A tryptophan on one strand of the target, an SH3 domain-containing protein from unclassified Candidatus Bathyarchaeota, is the landmark of this site, and the starting nanobody gathers both loop and framework side chains around it. Nothing here has been tested at the bench: the structures and all changes in binding are a model's predictions.

Target: MKRQRYRVVKEHRASFPYAMLASEGDEVTVGREDPEMPGWYWCKDGRGIEMWVPSTHLAIDGKKGKFTQDYNSTELDAAVGETVQRLGESLGWIECLNGQWRYGWIPLPKLEHLD

Starting nanobody: QVQLVESGGGSVQAGGSLRLSCAASGYTLSNLDAGWFRQAPGKEREGVAALFQEDDWIYYADSVKGRFTVSLDNAKNTVYLQMNSLKPEDTALYYCAAAEISDTRRRRVSLKIYWGQGTQVTVSA

Predicted complex (target, then binder):
């Protein structure tokens, strides 16, 4: 099955030097929603890691959240002109795999669809 | 269990050519993505070329475009890297690699990479 590809049109640098890695069923404390990116919540996991988590990956009940699928918050550093493959999409961000076999999220406005 | 065995490395003068081979066993390479990475002393391992076979996409690092060609011989289950117009900057340990990309039924993307042991390429000025 052929994956959709994008061209990077604006450089992306990861916003955090660490990542949250979660499995389906893991719990988090759900905090504030990002005022500029609706649906992204600042969460704290059981190890004390704090990170933005998209609501597409959580069942939220008040300040409690439970992952409905695995989540890796890693962002992908990307230079203009690179090609990346789309692995998924959530709330304005694309899960990508690049030609170096590196995984990460990139904001959709930094990408141009190539199909 | 995937096993990858590289061959074809060696020493050449700048401007020369080498062809690297990587024979795979334990899996059929046509069912995987396959490619070549390299690591020079004191540097991070970097991807050189890759075949994304389900996607009909061939990746090359900018530093090797037009000089290197990756290909697959399905009958021999072997991936090749043809290296032309070699430069001293191409000196590195070259690794064959194969990748399995996730089973989406679990709603998880996972990437598993199988590595060869590496073959040395040395390019003298």
């Amino acid at each position: 099955m052929k994956r959709q590809r994008y061209r990077v049109v604006k450089e992306h640098r990861a916003s955090f030097p660490y990542a949250m890695l979660a499995s389906e069923g893991d719990e988090v404390t759900v905090g504030r929603e990002d005022p500029e990116m609706p649906g992204w919540y600042w969460c704290k996991d059981g190890r004390g890691i704090e990170m933005w988590v998209p609501s597409t990956h959580l069942a939220i009940d008040g300040k409690k959240g439970k992952f409905t699928q695995d989540y890796n918050s890693t962002e992908l550093d990307a230079a203009v002109g690179e090609t990346v493959q789309r692995l998924g999409e959530s709330l304005g961000w694309i899960e990508c795999l690049n030609g170096q076999w590196r995984y990460g999220w990139i904001p959709l406005p930094k990408l141009e669809h190539l199909d | 269990q995937v096993q990858l065995v590289e061959s074809g490395g060696g020493s050449v003068q700048a401007g020369g050519s080498l062809r690297l081979s990587c024979a795979a066993s334990g899996y059929t390479l046509s069912n995987l993505d396959a490619g070549w990475f390299r690591q020079a002393p004191g540097k991070e391992r970097e991807g050189v070329a890759a075949l994304f076979q389900e996607d009909d996409w061939i990746y090359y690092a900018d530093s090797v475009k037009g000089r290197f060609t990756v290909s697959l011989d399905n009958a021999k289950n072997t991936v090749y890297l043809q290296m032309n117009s070699l430069k001293p900057e191409d000196t590195a340990l070259y690794y064959c690699a194969a990748a399995e990309i996730s089973d989406t039924r679990r709603r998880r993307v996972s990437l598993k990479i199988y590595w060869g042991q590496g073959t040395q390429v040395t390019v003298s000025a």

Residues are numbered sequentially along each chain, not by an antibody scheme. The tryptophan, target W101, meets binder D33, F37, A50, F52, A97, A99 and I113. The binder's CDR2 also covers target R3, R5, T83 and Q85, while CDR3 reaches target Q69, D70, L87 and L97. All substitutions are in the binder, and each design is compared with the parent, the best design so far.

E54D, in CDR2, outperforms the starting nanobody in silico. The glutamate only grazes target M1 and K2, whereas the shorter aspartate forms a salt bridge with target R3. Binder D55 trades its hydrogen bond to the R3 backbone for a salt bridge with target R5. Better charge pairing plausibly outweighs some lost packing elsewhere, and the substitution is kept.

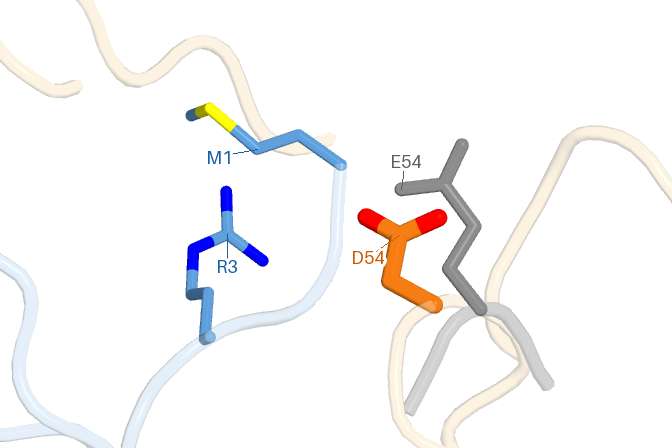
E54D beside target M1 and R3, with the old side chain in gray, the new one in orange and target residues in blue. Dashes in these pictures mark polar contacts in a single prediction; only those that persist from model to model count as bonds in the text.

G35D, in CDR1, is predicted to destabilize the complex severely and is dropped. The glycine lies just within reach of target W101, and the aspartate variant cannot be placed reliably. A charged side chain may find neither room nor water beside the indole ring.

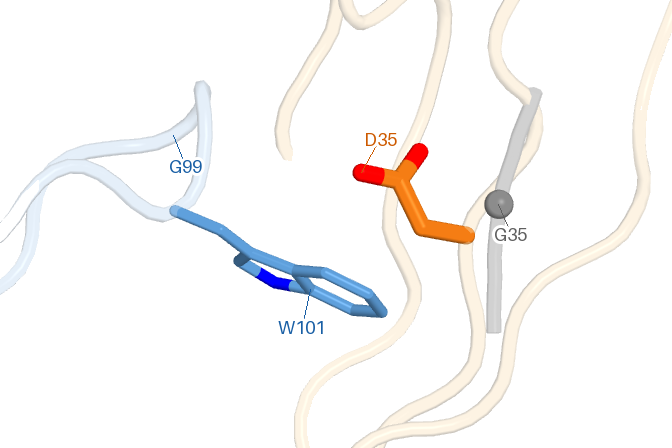
G35D with target G99 and W101.

With D103I, in CDR3, the modelled interaction gets stronger, giving a new parent. The aspartate has no lasting partner, while isoleucine brushes target L87, and binder I101 regains packing against target L97. A nonpolar side chain probably suits the leucine better. The gain comes even though binder D54 loses its salt bridge.

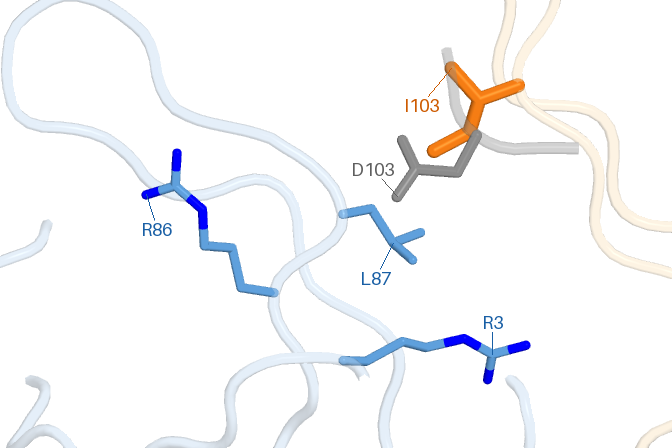
D103I with target R3, R86 and L87.

F52R+V109Y underperforms the parent in silico and is set aside. In CDR2, the phenylalanine rests on target Q85, G99 and W101. Arginine hydrogen-bonds to target Q85 and the R3 backbone, but leaves the tryptophan and brings its positive charge near target R3 and R5. In CDR3, tyrosine keeps the valine's partners, target L87 and Y103. The arginine looks the likelier liability, though the pair does not isolate it.

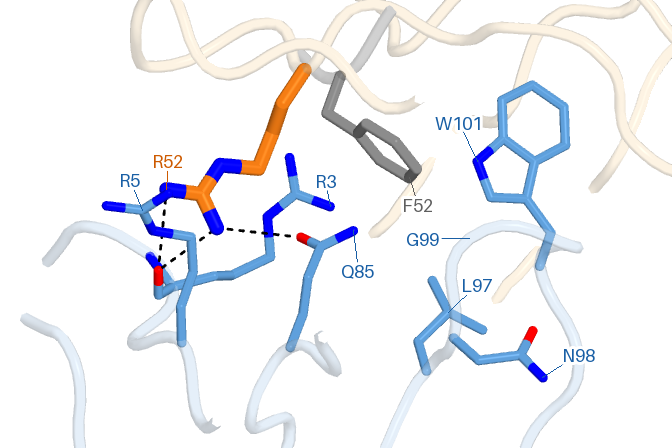
F52R among target R3, R5, Q85, L97 and W101.

I103E weakens the modelled interaction, so isoleucine stays. Both side chains only skim target L87, but with glutamate, binder I101 comes off target L97 and binder V109 off target Y103. Both acids tried here trail isoleucine, suggesting that a nonpolar residue helps settle the surrounding CDR3 packing.

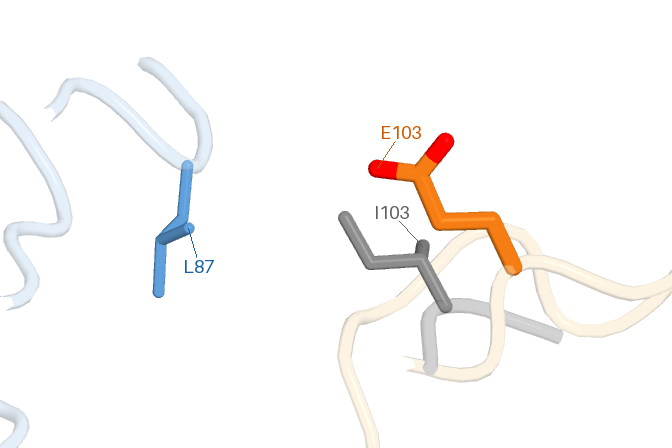
I103E beside target L87.

A99L, in CDR3, is predicted to stabilize the complex and joins the parent. Alanine reaches only target W101, while leucine spans W101 and L97, apparently filling spare hydrophobic space. Nearby, binder I101 gives up target L97, and binder L111 replaces V109 against target Y103.

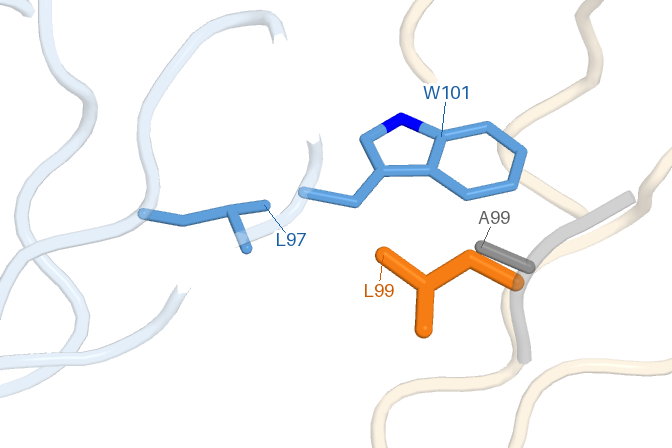
A99L with target L97 and W101.

F52W underperforms in silico and is not retained. The larger ring shifts toward target R5, T83 and V84 and loses W101. Binder D55 loses its bonds to target R5 and Q85, although binder Q53 and D56 find partners near the target's N-terminus. Like arginine, tryptophan here abandons target W101, which may be their shared cost.

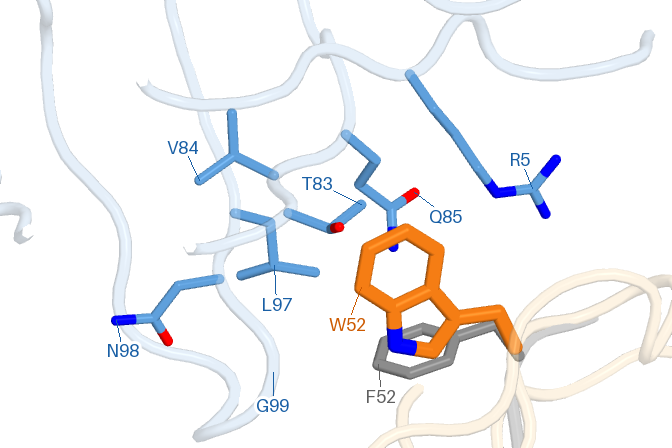
F52W among target R5, T83, V84, Q85 and G99.

The modelled interaction gets much weaker with L99P, and leucine remains. Proline still meets target W101 but not L97, and binder L111 leaves target Y103. Besides its shorter reach, proline restricts the backbone and lacks an amide hydrogen, so it may distort the base of CDR3.

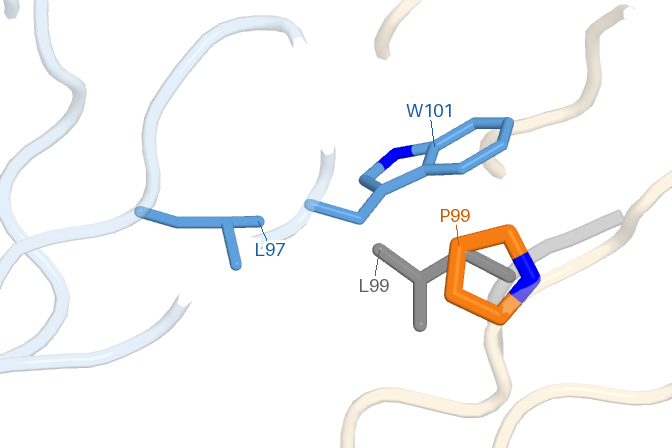
L99P with target L97 and W101.

A97Y+A98L, at the start of CDR3, underperforms by a wide margin in silico and is discarded. In the parent, binder A97 sits against target W101 and A98 is at the edge of contact with it. The variant yields no dependable structure of the complex. Crowding is a reasonable guess, but either substitution could be responsible.

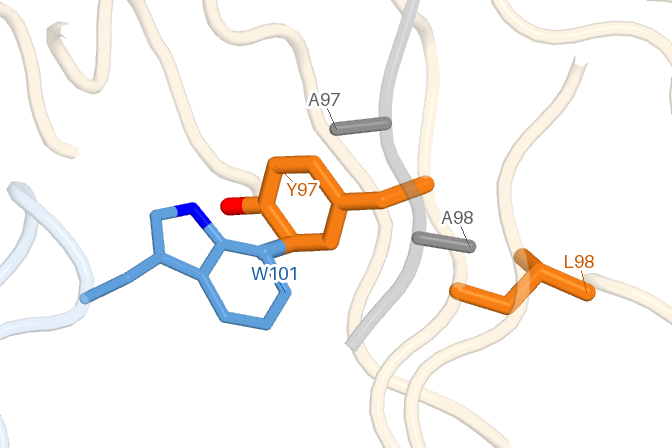
A97Y+A98L beside target W101.

W57Y+L99F is predicted to destabilize the complex greatly, leaving the parent unchanged. Binder W57, in CDR2, lies across target R5, T83, Q85 and G99, while binder L99 fits against target L97 and W101. Tyrosine may cover too little and phenylalanine may be too bulky, but without a trustworthy binding arrangement neither idea can be checked.

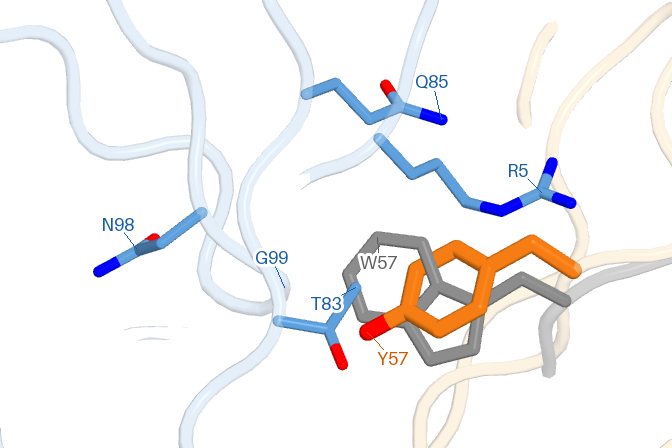
W57Y with target R5, T83, Q85, N98 and G99.

R107G+R108S, in CDR3, outperforms the parent in silico and is carried forward. Glycine removes a positive charge near target R86 and only grazes target Q69 and E95. Serine gives up salt bridges with target E24 and D70, but stays against D70 and hydrogen-bonds to its backbone. Binder R106 gains hydrogen bonds to target T68 and Q69, and binder I103 settles onto target L87. Together, the smaller residues seem to relieve repulsion and let the loop seat more closely.

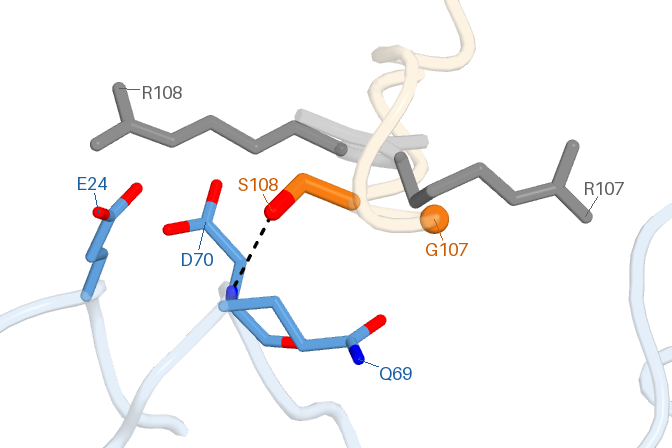
R107G+R108S with target E24, Q69 and D70.

F52M+I101V+R106K strengthens the modelled interaction and becomes the parent. Flexible, nonpolar methionine keeps target Q85, L97 and W101 while releasing G99. Valine meets target R3, whereas the isoleucine lies on target L87. Lysine preserves the arginine's salt bridge with target E24 and backbone hydrogen bond to Q69, but not the bond to T68. Binder Q53 now hydrogen-bonds to the backbone of target M1 and R3, as binder D55 lets go of target R5 and Q85. No single substitution can be credited.

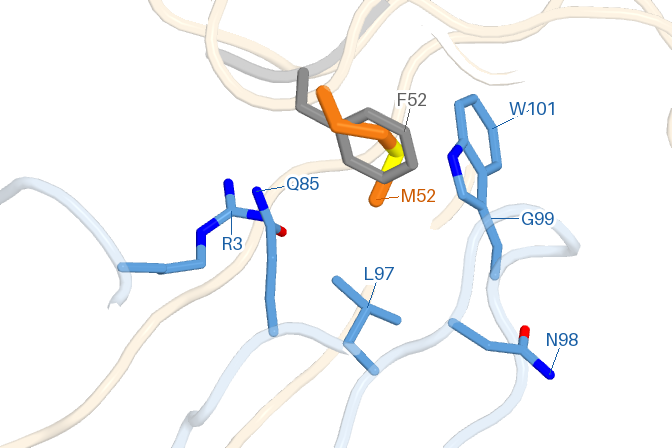
F52M among target R3, Q85, L97, G99 and W101.

D33W+Q53K+G107S underperforms heavily in silico and is rejected. In CDR1, tryptophan adds packing on target Q85 and L97 but removes the aspartate's salt bridge with target R3. In CDR2, lysine loses the glutamine's hold on target M1, K2 and R3. Serine, like glycine, hardly engages the target. The likely cost is the loss of polar anchors on the basic N-terminus, where another positive charge would be unwelcome, though the effects are not separated.

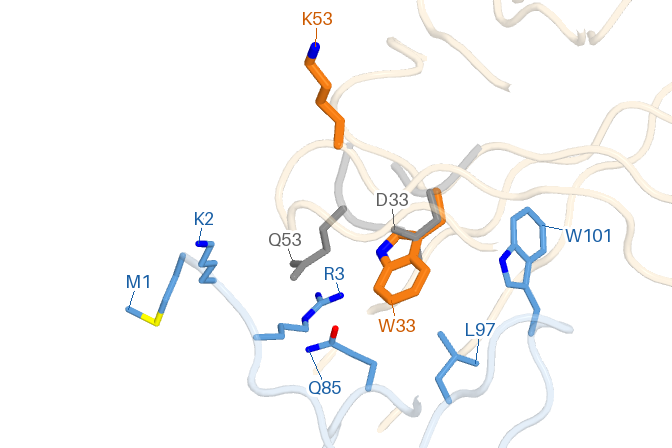
D33W+Q53K with target M1, K2, R3, Q85, L97 and W101.

G35H+S108D+L111F makes the modelled interaction far weaker and is not kept. It adds bulk beside target W101, puts an acid next to target D70 and enlarges the leucine resting on target Y103. Any of these could hurt, and no reliable placement emerges to tell them apart.

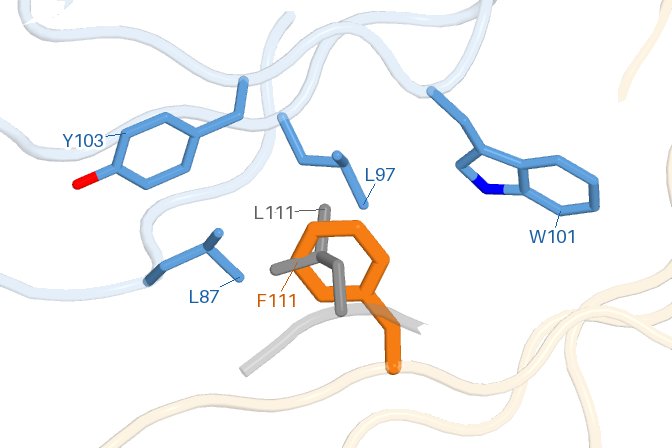
L111F with target L87, L97, W101 and Y103.

D56E+S108D+I113L is predicted to destabilize the complex, so the parent stands. In CDR2, glutamate turns glancing contacts into a salt bridge with target K2 and a backbone hydrogen bond to target R5, but binder Q53 loses part of its grip. Leucine meets target W101 as isoleucine does. Aspartate keeps the serine's hydrogen bond while placing negative charge near target E24 and D70, a repulsion that may outweigh the gains.

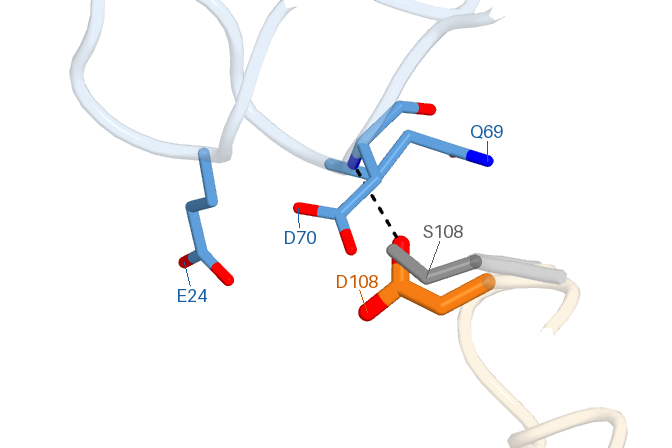
S108D with target E24, Q69 and D70.

I113D, in CDR3, leaves the modelled interaction about the same and is not adopted. Isoleucine lies against target W101, whereas aspartate makes no persistent contact. The contacts do not explain why this loss is tolerated; perhaps that packing contributes little.

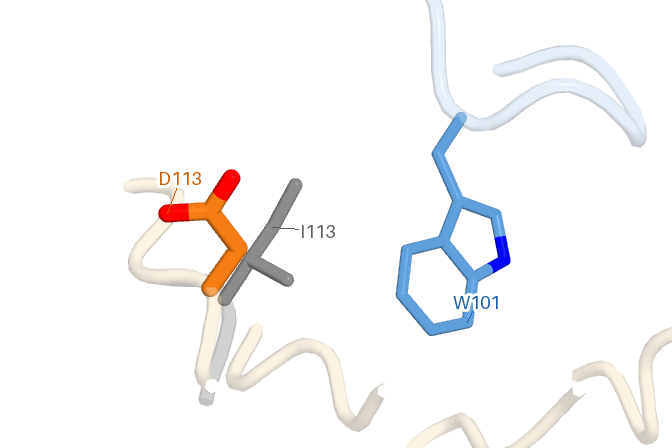
I113D beside target W101.

The best design overall carries F52M+E54D+A99L+I101V+D103I+R106K+R107G+R108S. It far outperforms the starting nanobody in silico, and its interface is predicted with confidence.

Final nanobody: QVQLVESGGGSVQAGGSLRLSCAASGYTLSNLDAGWFRQAPGKEREGVAALMQDDDWIYYADSVKGRFTVSLDNAKNTVYLQMNSLKPEDTALYYCAALEVSITRKGSVSLKIYWGQGTQVTVSA

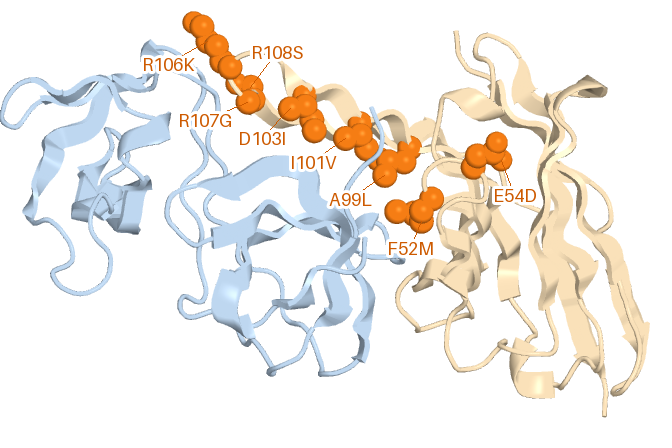
The whole final complex, with the target in pale blue, the binder in pale orange and side chains that differ from the start as orange spheres.

The predictions favor a snug, mostly nonpolar cradle for target W101 and L97: leucine at binder position 99, methionine or phenylalanine at 52, and small residues retained at 35, 97 and 98. Binder W57 covers the strand around target Q85, while binder G47 and Y59 hydrogen-bond to target Q100. Target L87 and Y103 are met by aliphatic side chains at binder 103, 109 and 111, whereas position 113 appears tolerant.

At the polar edges, the favored design offers binder D33 and Q53 to the target's basic N-terminus, with aspartate preferred to glutamate at 54. Toward target E24, Q69 and D70, it presents a basic residue at binder 106 and small, neutral ones at 107 and 108. The predictions argue against proline at binder 99, acids at 35 or 103, and residues at 52 that leave target W101. Less certainly, because the evidence comes from combined substitutions, they also disfavor bulk at the base of CDR3 and like charges facing either polar edge.